Side-chain substitutions in a nanobody against a CDGSH-type zinc finger

A surface made mostly of loops and short strands, with exposed charges beside a few nonpolar side chains, requires a binder to cover the nonpolar patches without stranding polar groups. This was the problem posed by a CDGSH-type zinc finger protein from Actinomycetes. All structures and binding effects described here came from computational prediction, not from experiment.

Target sequence: MTDDSAPEANSQTKPTTIKTVDNGPLQIKGAAQLVDHDGNSYDTGKTIFLCRCGESRNKPFCDGSHAKVGFVAGQRAAAAEQAQDA

Starting nanobody: QVQLQESGGGLVQAGGSLRLSCAASRSIDNFLGVNWYRQPPGMQRELVATIYMYGRTKYADSVKGRFTISRDRARNTVYLQMNSLKPEDTGVYYCNADVLYDDTPLPYAYWGQGTQVTVSS

Computed backbone of the complex, before any changes:
Amino acid sequence: MTDDSAPEANSQTKPTTIKTVDNGPLQIKGAAQLVDHDGNSYDTGKTIFLCRCGESRNKPFCDGSHAKVGFVAGQRAAAAEQAQDA
Amino acid sequence: QVQLQESGGGLVQAGGSLRLSCAASRSIDNFLGVNWYRQPPGMQRELVATIYMYGRTKYADSVKGRFTISRDRARNTVYLQMNSLKPEDTGVYYCNADVLYDDTPLPYAYWGQGTQVTVSS
Repeated sequence: MTDDSAPEANSQTKPTTIKTVDNGPLQIKGAAQLVDHDGNSYDTGKTIFLCRCGESRNKPFCDGSHAKVGFVAGQRAAAAEQAQDA
Repeated sequence: QVQLQESGGGLVQAGGSLRLSCAASRSIDNFLGVNWYRQPPGMQRELVATIYMYGRTKYADSVKGRFTISRDRARNTVYLQMNSLKPEDTGVYYCNADVLYDDTPLPYAYWGQGTQVTVSS
């Protein structure tokens, strides 16, 4: 059993993204397995919204409470020039 | 735009059962929650049941043990199974969804047009 082989030719994996949506949840797009403390998997869809505000009544998932409580978070990772990407 | 269409209402005798359906016009994978509300004749609308993203459910005390909310992601549909119906369950039942779109912080609320449930004694 080896892991040094290239993937199949027509398969290309994009990195999973986790976005800190302004004043809202963590948004996850891409392949991800969400597990509890004991390693049990949650049943999730294509896009995952996780609570960032701490107020969700359906933790770990967002339930919209961030909007009701007026959660504010708008931080950016860095001041950066616009990047061009093809 | 999300469109929600309720169905399954009707006239039923007390003690009977109905199953309501709320069909969404697109995938329900990013719905934060789907709610059933009801509006009894001459009264304000009240929350009956909620199914949250990934399956947690909550119920009004008046329906606990009699009503069950569930979903079928493959059919983009949420159900309300109503058992042991009572005349006080009479009303218009509305499906409501809170949808969070990519890259936006505010959920958008969508409502169906409602389906009549009448429970005769």

Numbering ran sequentially along each chain, without an antibody numbering scheme. Every substitution was made in the nanobody, and each mutant was built from and compared with the current lead, initially the starting design.

The first mutant changed Pro105 to Met in CDR3. The proline lay against target Val21, Asp22 and Asn23, and its backbone hydrogen-bonded to target His66. The mutant was predicted to lose affinity and could not be docked reliably. Proline's compact ring restricts the backbone and may have held the loop in shape.

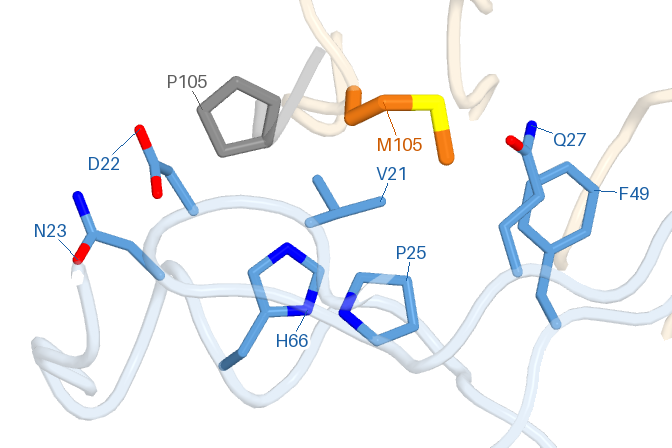
Pro105 to Met near target Val21, Asp22, Asn23 and His66, with the old side chain gray, the new one orange and target residues blue. The close-ups each come from a single predicted structure, whose polar contacts are dashed; the description keeps to bonds found in a majority of the models.

Next came Tyr54 to Ile in CDR2 and Leu106 to Val in CDR3. The tyrosine contacted target Thr44 and Phe61 and hydrogen-bonded to the Thr47 backbone, while the leucine grazed target Ala67. Modelled binding was diminished. No dependable complex emerged, leaving the cause open.

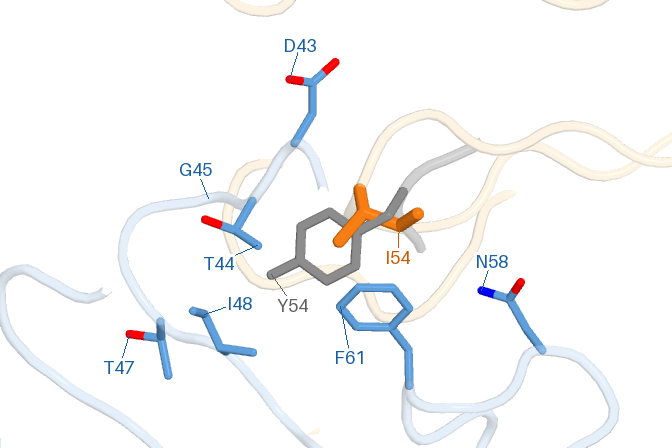
Tyr54 to Ile near target Thr44, Thr47 and Phe61.

Tyr101 to Leu was paired with Asp103 to Asn in CDR3. Tyr101 skimmed target Gln27, whereas Asp103 hydrogen-bonded to it and formed a salt bridge with target Lys19. The pair weakened predicted affinity, and the binding geometry became uncertain. Loss of the charge facing Lys19 was a plausible contributor.

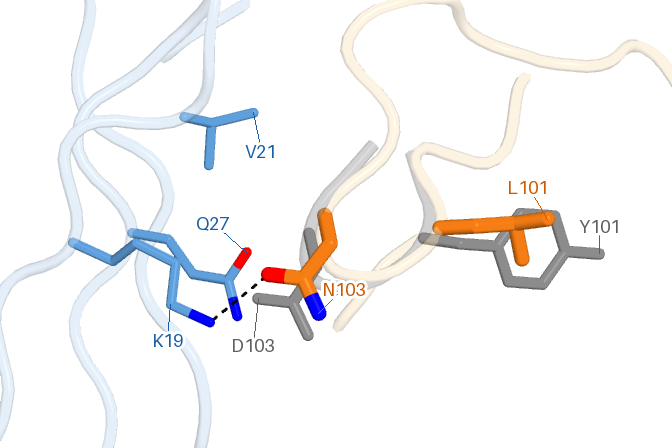
Asp103 to Asn and Tyr101 to Leu near target Lys19 and Gln27.

Arg56 to Lys in CDR2 accompanied Leu100 to Pro in CDR3. The arginine touched target Asn58, and the leucine covered target Pro25 and Phe49. Computed binding was inferior to that of the current lead, with no reliable placement. Proline may have distorted the loop, although its effect was not isolated.

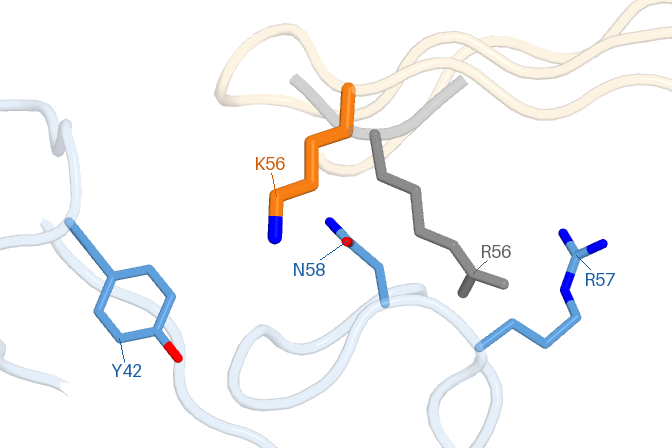
Arg56 to Lys near target Arg57 and Asn58.

Tyr54 to Phe and Leu100 to Asn altered the residues facing target Thr44, Thr47 and Phe61, and target Pro25 and Phe49, respectively. Predicted binding worsened, and the complex was poorly defined. A polar amide probably suited the nonpolar Pro25 and Phe49 patch badly, but the tyrosine hydroxyl had also been removed.

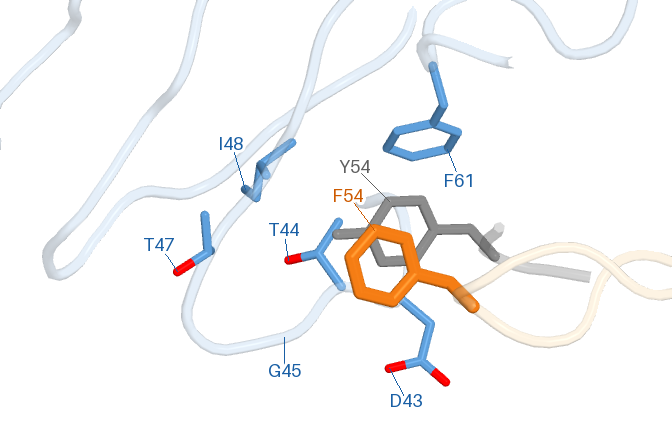
Tyr54 to Phe near target Thr44, Thr47 and Phe61.

Leu32 to Phe in CDR1 was combined with Arg56 to Leu. Leu32 rested against target Cys62 and Asp63, and Arg56 against target Asn58. The computed effect on binding was detrimental. Without a credible docked structure, crowding by the ring could not be distinguished from loss of the arginine.

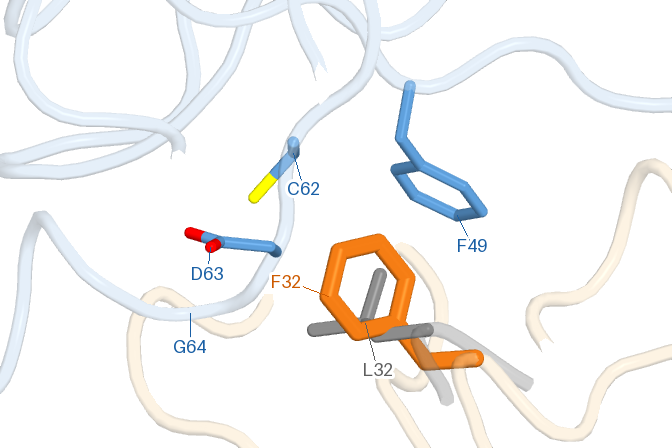
Leu32 to Phe near target Phe49, Cys62 and Asp63.

Pro107 to Val changed a CDR3 residue that only brushed target Gly64, His66 and Ala67. This mutant was predicted to gain substantially in affinity and became the current lead. Valine made firmer contact with Gly64 and Ala67. Its branched nonpolar side chain probably fitted these small residues better, and the freer backbone may have helped.

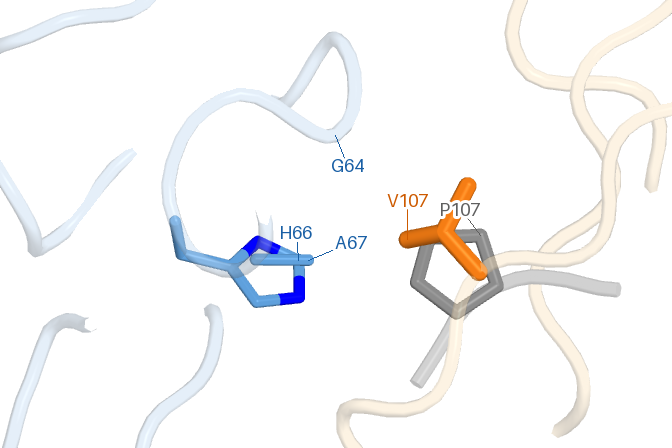
Pro107 to Val near target Gly64, His66 and Ala67.

Met53 to Leu in CDR2 and Val107 to Thr were examined together. Met53 touched target Phe49, and Val107 met target Gly64 and Ala67. Modelled binding was reduced. Leu53 made no persistent contact, and Thr107 only skimmed the surface. Threonine resembles valine in shape, suggesting that nonpolar character mattered at 107, though either substitution could have been responsible.

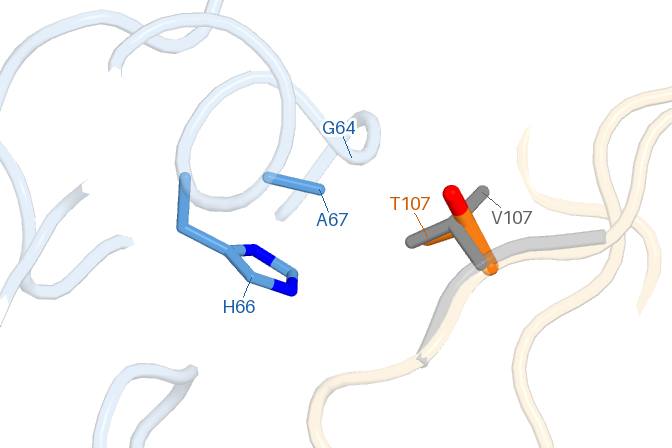
Val107 to Thr near target Gly64, His66 and Ala67.

Tyr52 to Phe in CDR2 came with Asp103 to Gly. Tyr52 touched target Asn58, while Asp103 engaged target Lys19 and Gln27. Predicted affinity weakened. Phe52 preserved its contact, but Gly103 kept only the backbone hydrogen bond to Gln27, and nanobody Asp102 lost its packing against target Lys29. The missing carboxylate was the likelier cause.

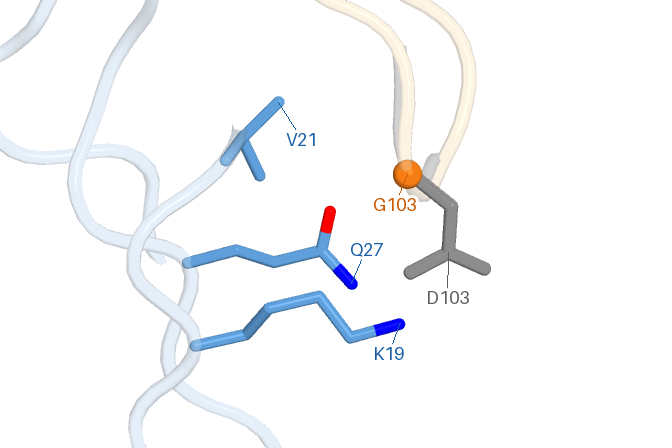
Asp103 to Gly near target Lys19 and Gln27.

Met53 to Val and Tyr54 to Gly changed neighboring CDR2 residues. In the current lead, Met53 touched target Phe49, while Tyr54 contacted target Thr44, Ile48 and Phe61 and hydrogen-bonded to the Thr47 and Phe49 backbones. Computed binding was superior, and both substitutions were carried forward. Val53 met target Phe61 and made a backbone hydrogen bond to Asn58; Gly54 only grazed target Asp43 and Phe61. Nanobody Arg56 and Lys58 lost hydrogen bonds to the target backbone. The smaller pair may have let the loop settle more favorably despite these losses.

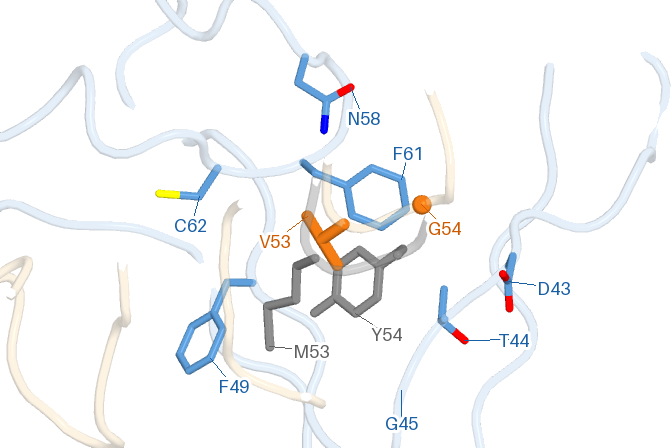
Tyr54 to Gly and Met53 to Val near target Asp43, Phe49, Asn58 and Phe61.

Leu32 to Lys placed a charge where leucine had met target Cys62 and Asp63. Predicted binding worsened. Lysine touched Asp63 and hydrogen-bonded to its backbone, but formed no salt bridge and left Cys62. Nanobody Arg73 gained contacts with target Asp43, Thr44 and Gly45, while nanobody Val53, Leu100 and Pro105 each lost an interaction. Leucine's nonpolar fit apparently helped seat the wider interface.

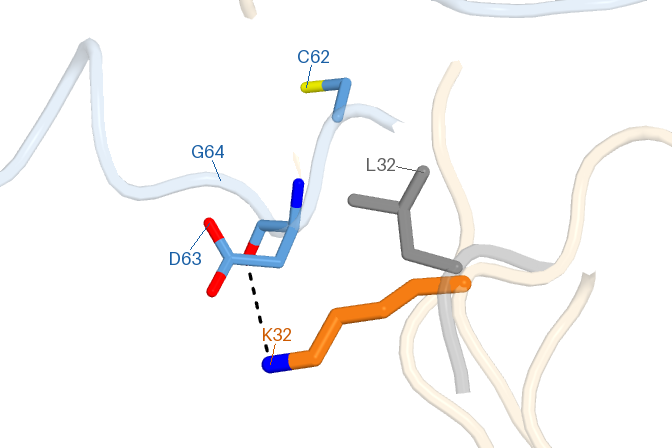
Leu32 to Lys near target Cys62 and Asp63.

Asp29 to Ala in CDR1 was joined by Asp98 to Val in CDR3. Asp29 touched target Gly45, and Asp98 had no lasting target contact. The computed effect on binding was favorable, and this mutant became the current lead. Ala29 made no stable contact, and Val98 merely brushed target Asp63. Elsewhere, nanobody Leu32 reached target Phe49, Arg56 regained its hydrogen bond to the target Lys59 backbone, and Val107 regained contact with target Gly64. Removing negative charge near Asp63 may have helped, but neither substitution was tested alone.

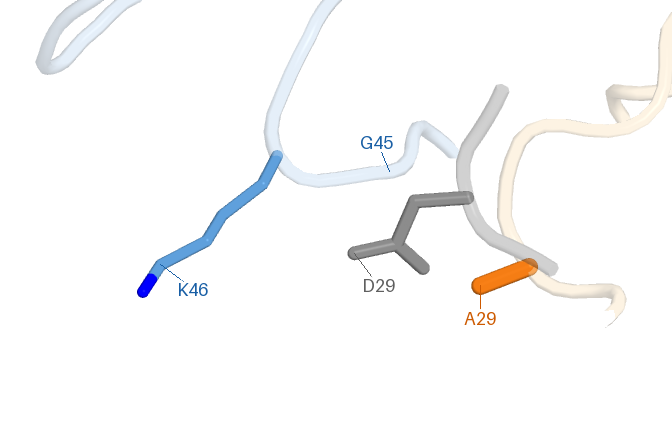
Asp29 to Ala near target Gly45 and Lys46.

Leu32 to Thr was combined with Arg56 to Ser. Leu32 now contacted target Phe49, Cys62 and Asp63, and Arg56 hydrogen-bonded to target Asn58 and the Lys59 backbone. The mutant was predicted to lose affinity. Thr32 touched Asp63 and bonded to the Cys62 backbone but missed Phe49, while Ser56 retained only the Asn58 bond. Nanobody Leu100 shifted from target Pro25 to Cys62. Both replacements probably lacked reach.

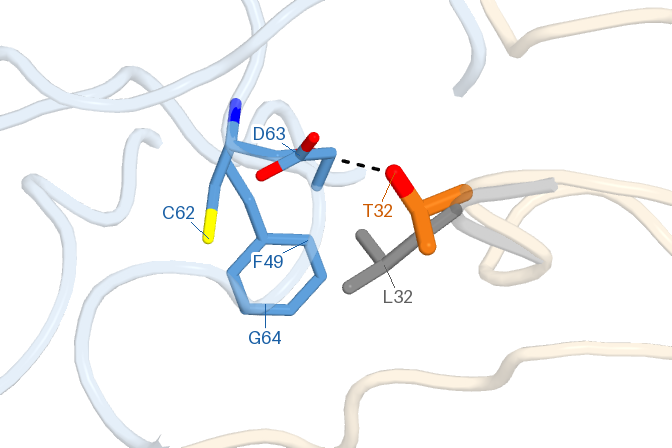
Leu32 to Thr near target Phe49, Cys62 and Asp63.

Leu100 to Gly removed the side chain covering target Pro25 and Phe49. Modelled binding was diminished. Glycine scarcely reached Phe49, and nanobody Leu32 lost contact with target Cys62. This single substitution suggested that the patch needed nonpolar bulk.

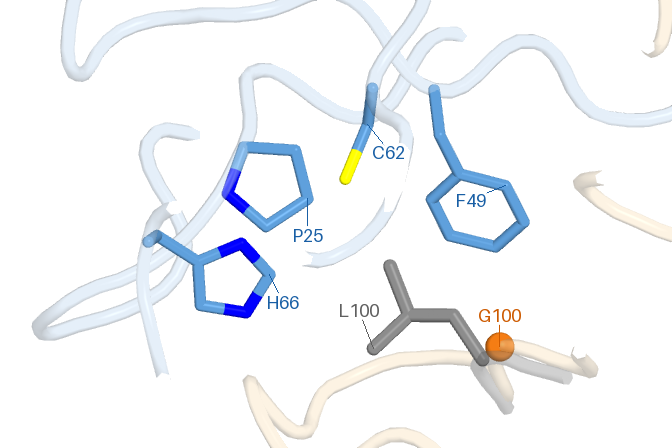
Leu100 to Gly near target Pro25 and Phe49.

Gly54 to Asn was paired with Leu100 to Val. Gly54 lightly touched target Asp43 and Phe61, and Leu100 spanned target Pro25 and Phe49. Predicted affinity weakened. Asn54 engaged target Asn58 and Phe61, and nanobody Asp102 reached target Gln27, but Val100 missed Pro25. Nanobody Val53 and Arg56 each lost a hydrogen bond, and framework Arg71 lost its salt bridge to target Asp43. Valine was probably too short, and asparagine may have displaced CDR2.

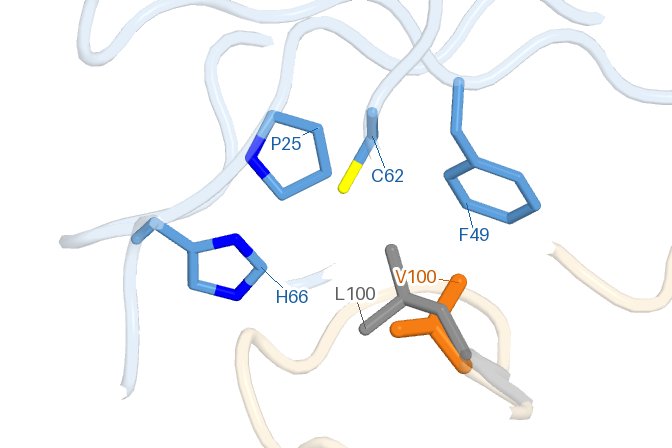
Leu100 to Val near target Pro25 and Phe49.

Asn30 to Thr in CDR1 accompanied Pro105 to Leu. Asn30 skimmed target Gly45, Lys46 and Thr47, while Pro105 engaged target Val21, Asp22, Asn23 and His66. Computed binding was far inferior to that of the current lead, and no trustworthy complex formed. The earlier methionine result pointed to loss of the proline as the likelier cause.

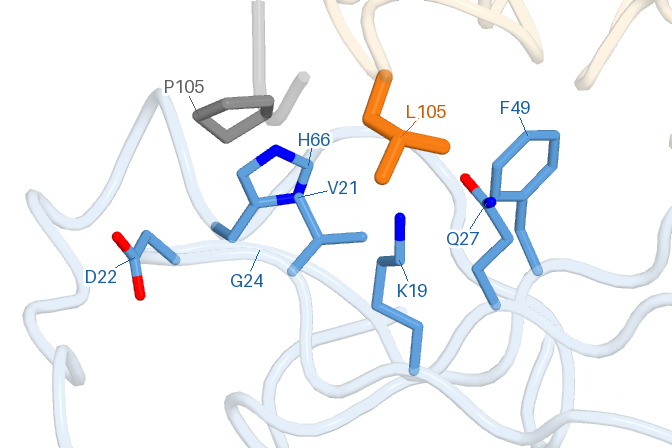
Pro105 to Leu near target Val21, Asp22 and His66, with the mutant overlaid on the earlier design's pose.

Arg56 to Tyr and Pro105 to Phe replaced the residue bonded to target Asn58 and Lys59 and the one facing target Val21, Asp22, Asn23 and His66. Predicted binding worsened sharply, again without a reliable geometry. Nonpolar bulk apparently could not replace proline, although losing the arginine may have contributed.

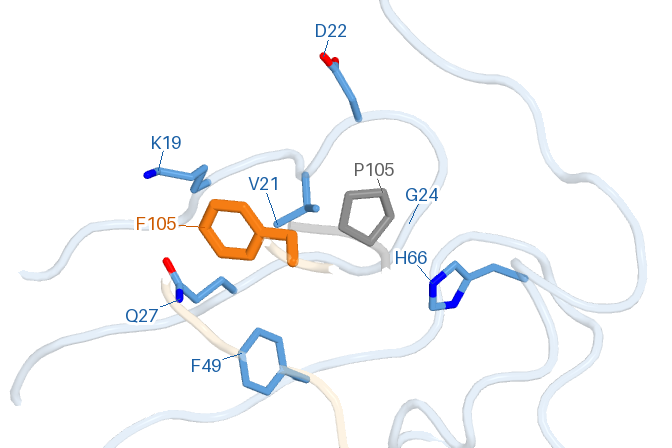
Pro105 to Phe near target Val21, Asp22 and His66.

The best design carried Asp29 to Ala, Met53 to Val, Tyr54 to Gly, Asp98 to Val and Pro107 to Val. It was predicted to bind far better than the starting nanobody, with a confidently modelled interface.

Final nanobody: QVQLQESGGGLVQAGGSLRLSCAASRSIANFLGVNWYRQPPGMQRELVATIYVGGRTKYADSVKGRFTISRDRARNTVYLQMNSLKPEDTGVYYCNAVVLYDDTPLVYAYWGQGTQVTVSS

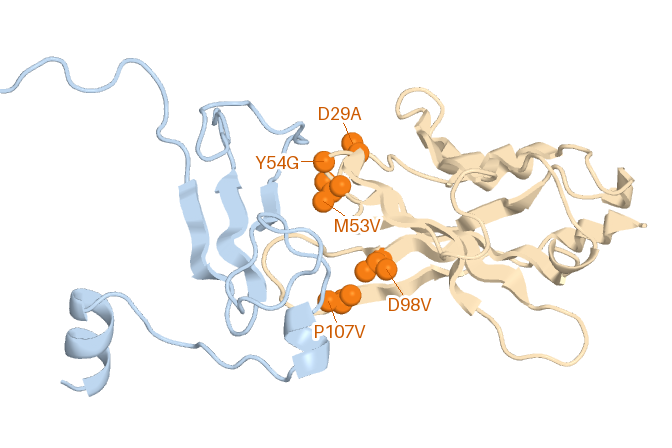
The final complex, with the target pale blue, the nanobody pale orange and side chains that differ from the start as orange spheres.

The predictions favored a nonpolar center: nanobody Leu100 across target Pro25 and Phe49, Leu32 against target Phe49, Cys62 and Asp63, and Val107 beside target Gly64. They also favored proline at 105, next to target Val21, Asp22 and Asn23. Around this center, nanobody Asp102 and Asp103 paired with target Lys29 and Lys19, Tyr52 and Arg56 engaged target Asn58, and framework Arg71 and Arg73 paired with target Asp43. The small Val53 and Gly54 near target Phe61, and the uncharged Ala29 and Val98, were favored only as pairs. Single substitutions argued against replacing Pro105, stripping the side chain at 100 or putting lysine at 32. Paired substitutions argued less firmly against neutralizing Asp103, replacing Arg56 or placing polar side chains at 100 or 107.